# Minibinder mutations against a carboxymuconolactone decarboxylase-like protein

The starting design is a 71-residue minibinder with three helices, the third of which lies across its target, a carboxymuconolactone decarboxylase-like domain-containing protein from Pseudomonadota. Every structure and outcome here reflects how a predictive model sees the interface, and none comes from the bench.

Target sequence: MQANRLRPAEISPELYSAVAKVDELTYQSTLGKALIELVKVRASQINGCAFCLNMHSKAARKAGNSEQKLYLLSAWKEAPIFTSRERAALGWTDALSRIAEIGAKDEHYSPLLAEFDEKEIVDLTLLIGLINLWNRLAIGMKYTLPNPAIDPT

Starting binder sequence: MKLLTEEQYEEIEEIAYDVAEEYGDDFGLNEKIDEKAEEFFEKYPNTTPEAVQYDALNYFFQKAYEYYKNQ

The predicted pose of the binder on its target:
């Protein structure tokens, strides 16, 4: 396993700080921390970002998501533990995180109308974009969870 | 927004080296690094933004890795 490529905060601090401000504002939204972290974990599963999964699964637990929710999140369609509001958000997360394959169809959008107001739908959409951006930075720059016991030097 | 200071990066390096020395190639290394990062975040208000935590946590892990590489 190779070391990190580049550190975005060091190399491009102005752009990095701008992204950080967007992140800060999403946590001030009425979406709530529990849902925000659940969405971040789900997007990170889809993109296969181990760094983001490690960070956000812990944050999701602290924000009030049960261990069982997190264990079942990869199968959320089949799992009854998720509320209608959570299911609407997860369906939107799945669609937008695989947008090139799935698109953003009415079947993904319509459930949001019952659970979220207009500002929350836009905030949720921005949140999904933001976590996908973090996944790209972490994966692209090889943010890893190295284990020296199994990594060759 | 305030990013990490040079003094904060130096502190992360010291902590990461100490954990890496104590835990060696133990399977619990990553979990211990996560614990120390949480303590660091609680200590410093400028680490509340998630972007700063992404940077700091990555630096923690890389410095622990560097310790083993230089053994």

Binder helix 3 runs from E50, beside target Y27 and H56, through Y54 and L57 on target F51, to Y65 and Y68 on target P146 and P148. On helix 2, binder D34 and E38 form salt bridges with target K58 and K62. The binder's N-terminus rests on the target helix carrying P13, S17 and A20, while binder Y9, D55 and Y59 gather around target R7.

All mutations are in the binder. Each variant is built on and compared with the incumbent, the best design so far, which is initially the starting design.

1. N58I changes a helix 3 asparagine that hydrogen-bonds to target N4 and lies against target F51 and Y143. When you put it into the binder, predicted affinity falls, and the mutation is dropped. Isoleucine still touches both rings and reaches target R7, but it cannot make the hydrogen bond, and binder Q62 also loses its packing against N4. This spot probably needs a polar group despite its aromatic surroundings.

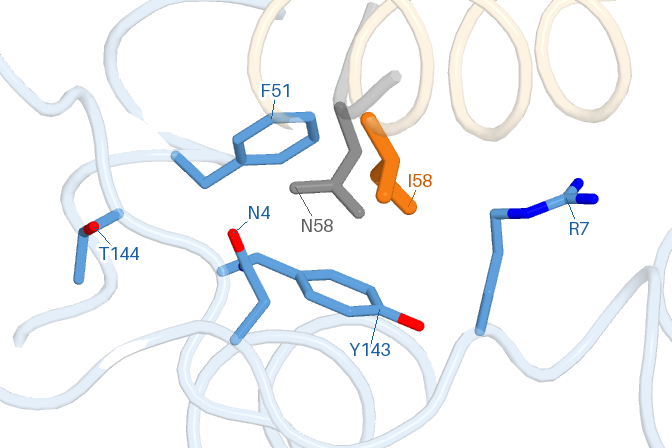
N58I beside target N4, R7, F51 and Y143, with the old side chain in gray, the new one in orange and target residues in blue. These views use one predicted model apiece and draw its polar contacts as dashes; a bond that most other predictions lack is treated as absent in the text.

2. Q53V replaces a helix 3 glutamine that only grazes target M55. The variant's predicted affinity decreases sharply, and the incumbent stays. The model no longer places the binder with confidence, which so slight a contact does not explain. One possibility is that glutamine supports the binder's own structure in a way that a hydrophobic replacement cannot.

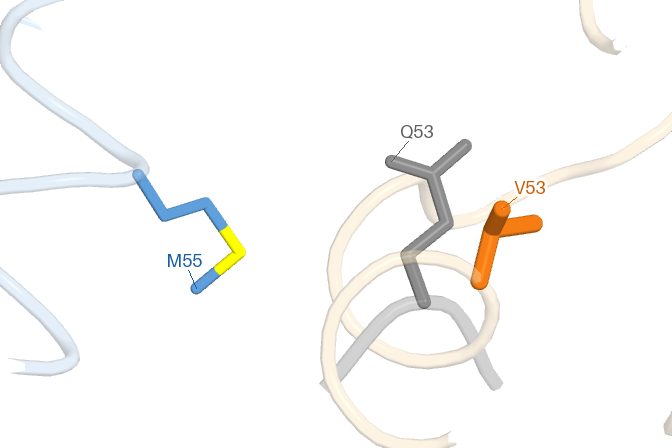
Q53V with target M55.

3. F61Y adds a hydroxyl to a helix 3 ring that sits against target F51, L145 and P146. The predicted consequence for complex formation is negligible, so F61 is retained. Tyrosine keeps these contacts and hydrogen-bonds to target N54, while binder D25 and Y65 lose contacts with the target's C-terminal loop. The gains and losses may cancel.

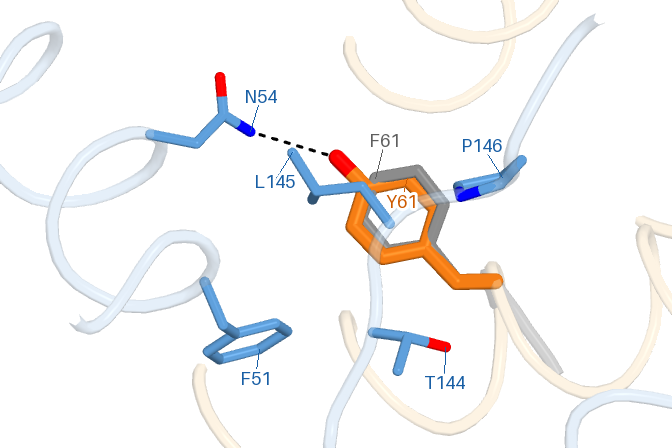
F61Y among target F51, N54, L145 and P146.

4. E50M and Y54F come together on helix 3. E50 hydrogen-bonds to target Y27 and H56 and forms a salt bridge with target K40, but also lies near the like charges of target D23 and E37. Y54 contacts target F51, C52, M55, H56 and W134, with a hydrogen bond to H56. Against the target, the pair makes for a better predicted binder, which becomes the incumbent. M50 packs against target Y27, M55, H56 and W134. F54 keeps target F51, M55 and W134 and trades C52 and H56 for A138 and Y143. Relief of charge repulsion and a better hydrophobic fit plausibly outweigh the lost polar bonds, though neither mutation can be credited separately.

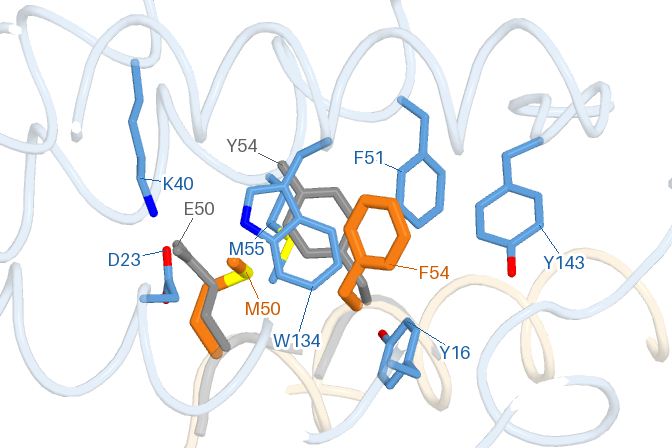
E50M and Y54F with target D23, K40, F51, M55, W134 and Y143.

5. F27Y alters a binder loop residue that rests on target I150. With this mutation in place, predicted affinity holds, and the incumbent is unchanged. Tyrosine has no lasting contact with the target, which suggests that the I150 contact contributes little in this design.

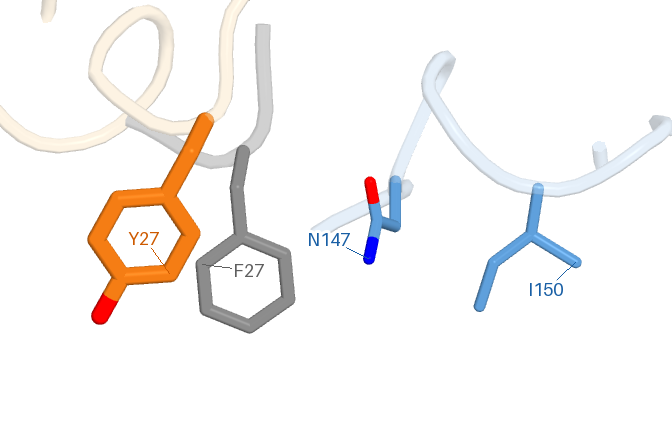
F27Y near target N147 and I150.

6. K2Y replaces a lysine near the binder's N-terminus that has no persistent target contact. The variant's predicted affinity increases, and K2Y is carried forward. Tyrosine lies along target S17, A20, K21 and E24 and hydrogen-bonds to E24, while binder M1 gives up its contact with A20. The ring probably suits this partly polar helix face because it covers surface and offers a hydroxyl to the acid.

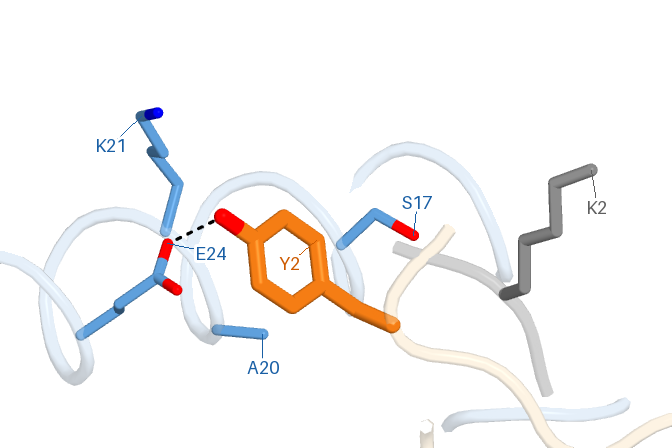
K2Y with target S17, A20, K21 and E24.

7. L29F changes a helix 2 leucine that touches target P148. The modelled consequence for complex formation is a gain, and this variant takes over as incumbent. Phenylalanine covers both target N147 and P148. Binder F27 gains a backbone hydrogen bond to N147, and binder N30 now packs against that residue too. Aromatic rings pair well with proline, and this one appears to help settle the target's loop against the binder.

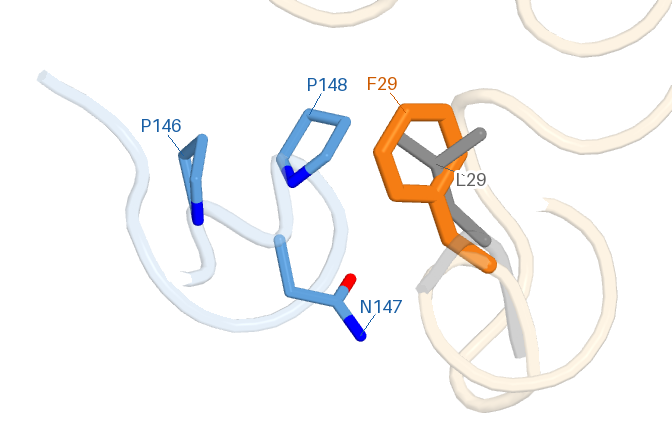
L29F beside target P146, N147 and P148.

8. Q53F and F61M replace the glutamine at the edge of target M55 and the ring on target L145 and P146. Together they make for a much worse predicted binder, and both are discarded. The pose shifts, neither new side chain holds a target contact, and binder Y2 leaves target S17, A20 and K21. Either mutation could be responsible, although the result agrees with Q53V in suggesting that position 53 tolerates hydrophobic residues poorly.

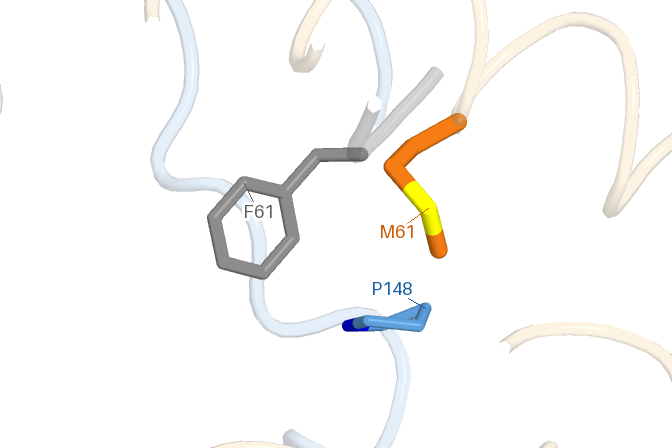
F61M near target P148, with the old binder laid onto the new pose.

9. Y9W and F54I change a helix 1 tyrosine that lies against and hydrogen-bonds to target R7, and the ring among target F51, M55, W134, A138 and Y143. When you put both into the binder, predicted affinity falls steeply, so the incumbent stands. W9 touches R7 without the hydrogen bond, I54 no longer reaches A138, and binder Y2 loses its packing against target K21 and E24. A lost polar bond and an underfilled pocket may both contribute, but their shares are unknown.

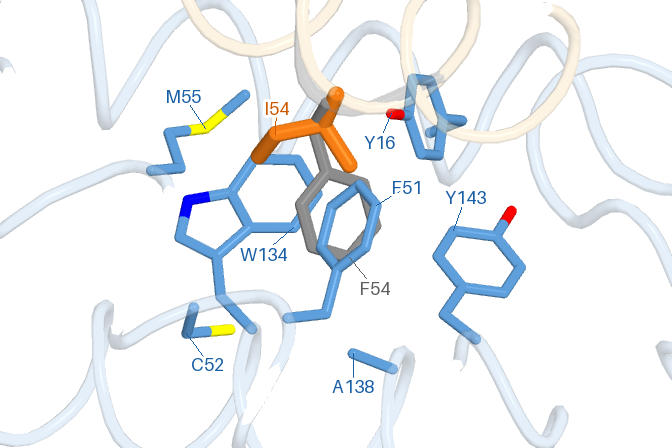
F54I with target F51, M55, W134, A138 and Y143.

10. N30W is paired with F54L. N30, on helix 2, hydrogen-bonds to the backbone of target L145 and touches target N147, while F54 occupies the pocket lined by target F51 and W134. The variant's predicted affinity decreases, and neither mutation is kept. W30 lies against target N54 and L145 without the hydrogen bond, and binder D34 loses its packing against target K58. Leucine, like isoleucine, falls short of target A138. This fits a preference for a ring at position 54, but the tryptophan could also account for the decline.

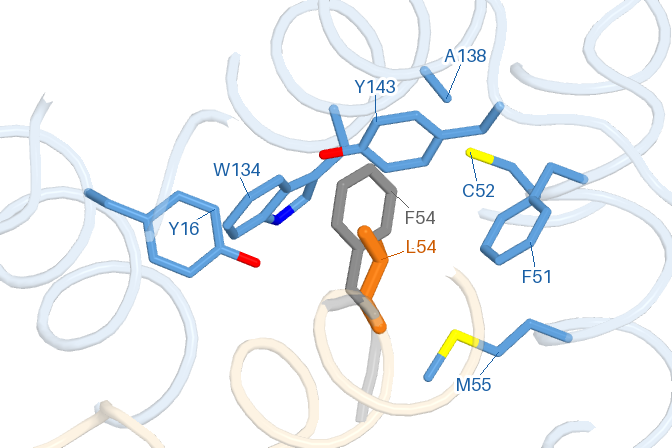
F54L with target F51, M55, W134, A138 and Y143.

11. N30W now comes with E66F, replacing the asparagine bonded to target L145 and a helix 3 glutamate with no regular target contact. The computed consequence for complex formation is a loss, and the incumbent remains. W30 touches only target L145, and F66 finds no partner. Binder F29 comes away from target N147, and binder D34 again loses packing against target K58. Tryptophan may be too bulky here, though an effect of F66 cannot be excluded.

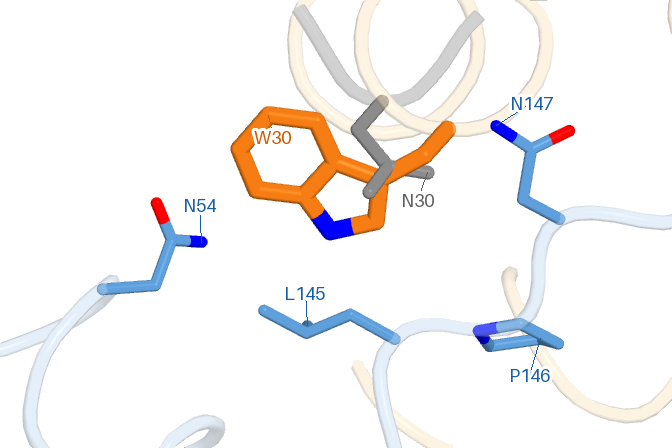
N30W among target N54, L145, P146 and N147.

12. Q62N shortens a helix 3 side chain that rests against target N4. It makes for an essentially unchanged predicted binder and is not adopted. Asparagine hydrogen-bonds to N4 in place of the packing contact, so either amide seems adequate.

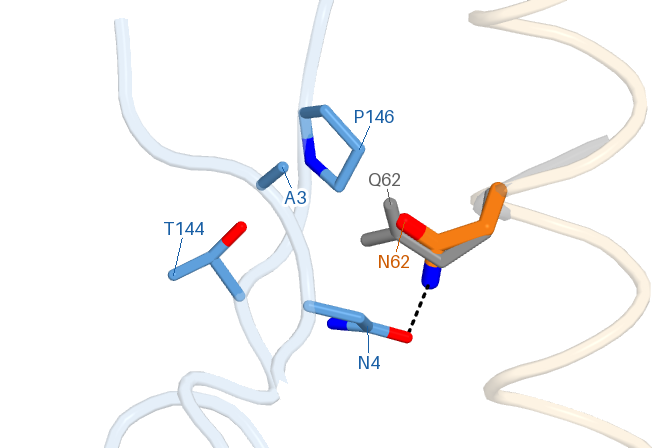
Q62N with target A3, N4, T144 and P146.

13. F27Y returns, this time with E66D. In the incumbent, F27 touches target A149 and I150 and hydrogen-bonds through its backbone to target N147, while E66 has no settled partner. With both in the binder, predicted affinity holds, and the incumbent is retained. Binder Y27 reproduces the phenylalanine's contacts, and D66 stays clear of the target. A backbone bond needs no particular side chain, and the extra hydroxyl apparently adds nothing.

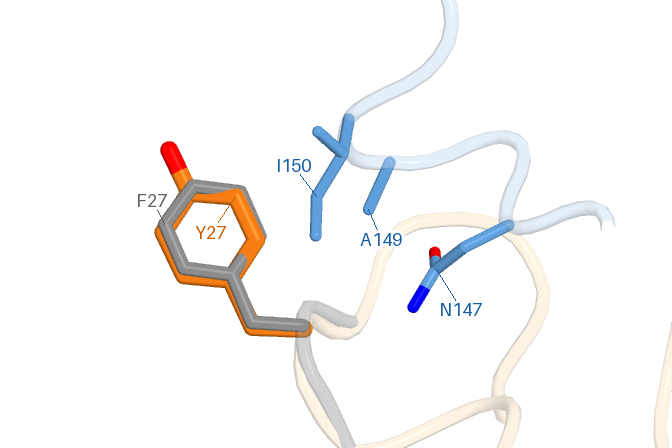
F27Y with target N147, A149 and I150.

14. N30G removes the side chain that reaches the target L145 backbone and target N147. The variant's predicted affinity is maintained, and N30 stays. Glycine only brushes N147, while binder K69 gains contact with target T153, including a hydrogen bond to its backbone. Either the asparagine's bond is dispensable or the new one compensates, so its loss alone is unlikely to explain the N30W variants.

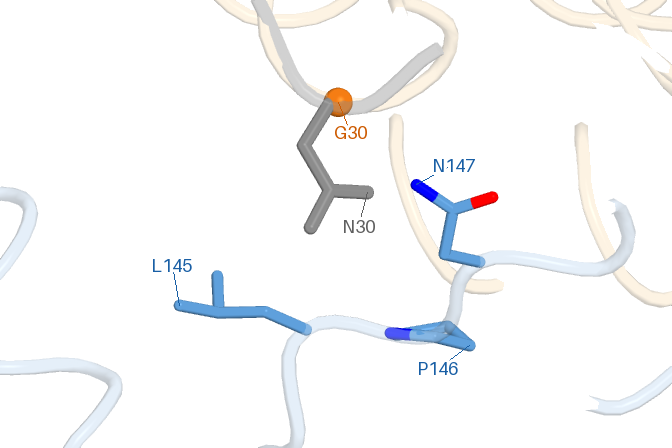
N30G beside target L145, P146 and N147.

15. D34E lengthens a helix 2 acid that hydrogen-bonds to target N54 and forms a salt bridge with target K58. The expected consequence for complex formation is little or none, so the incumbent is unchanged. Glutamate keeps both interactions, presumably because the flexible lysine accommodates either length.

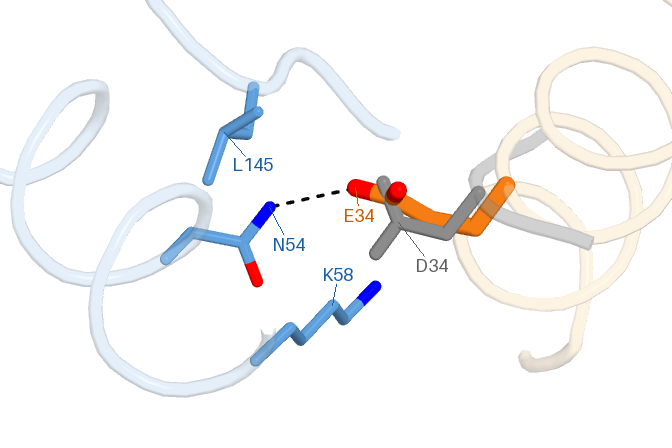
D34E with target N54, K58 and L145.

16. N30D swaps the amide that contacts target L145 and N147 for an acid of similar size. It makes for a worse predicted binder and is set aside. Aspartate touches only target P146 and cannot donate a hydrogen bond to the backbone. Since glycine is tolerated, the likelier cost is placing a negative charge near the loop's carbonyl oxygens without a partner.

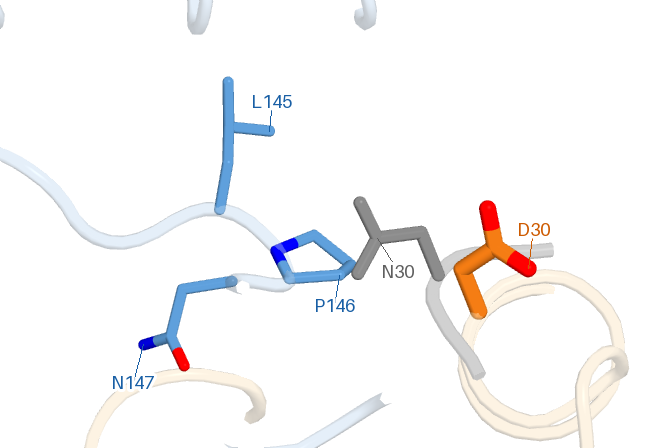
N30D beside target L145, P146 and N147.

17. Y2E and N30D replace the tyrosine spanning target S17, A20, K21 and E24 and the asparagine bonded to target L145. When you put them into the binder, predicted affinity falls sharply, and the incumbent stays. E2 makes no stable contact, D30 again touches only target P146, and binder F27 loses its bond to target N147. The drop exceeds that of N30D alone, implicating Y2E as well. Glutamate lacks the ring's broad surface and may be repelled by target E24.

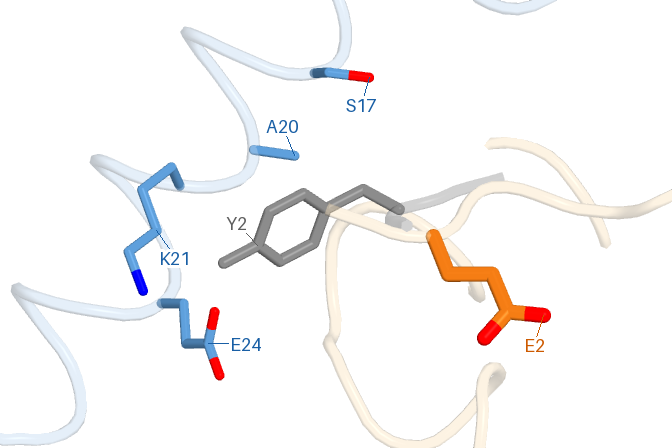
Y2E with target S17, A20, K21 and E24.

The best design overall is variant 7, which carries K2Y, L29F, E50M and Y54F. It is predicted to bind far better than the starting design, and its interface is modelled with confidence.

Final binder sequence: MYLLTEEQYEEIEEIAYDVAEEYGDDFGFNEKIDEKAEEFFEKYPNTTPMAVQFDALNYFFQKAYEYYKNQ

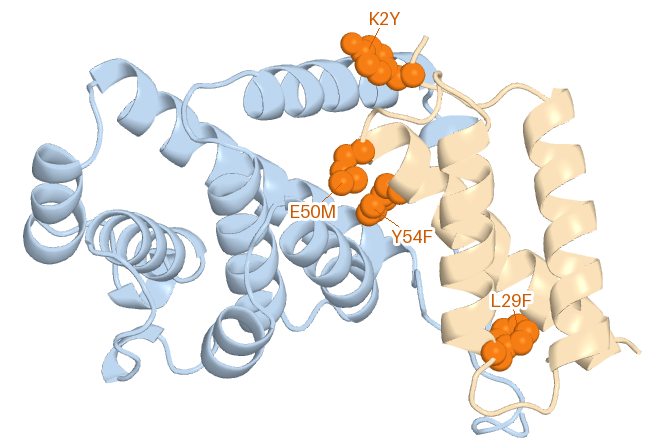
The final complex, with the target in pale blue, the binder in pale orange and the side chains that differ from the start as orange spheres.

Against this target, the predictions favor a hydrophobic center on binder helix 3, with methionine at position 50 against target Y27 and M55, together with phenylalanine at 54 among target F51, W134, A138 and Y143. Aromatic residues extend the interface: tyrosine at binder position 2 on the target helix from S17 to E24, phenylalanine at 29 on target N147 and P148, and either phenylalanine or tyrosine at 27 and 61 along the same target loop.

Around these, the predictions favor asparagine at binder position 58 and either amide at 62 for target N4, and either acid at 34 for target K58. Binder position 30 does best small and uncharged, and Q53 is best left alone despite its slight contact. The choices to avoid in the binder are valine at 53, isoleucine at 58, aspartate at 30 and glutamate at 2. Aliphatic residues at 54, tryptophan at 9 or 30, phenylalanine at 53 or 66 and methionine at 61 also look unfavorable, though each appears only alongside another mutation.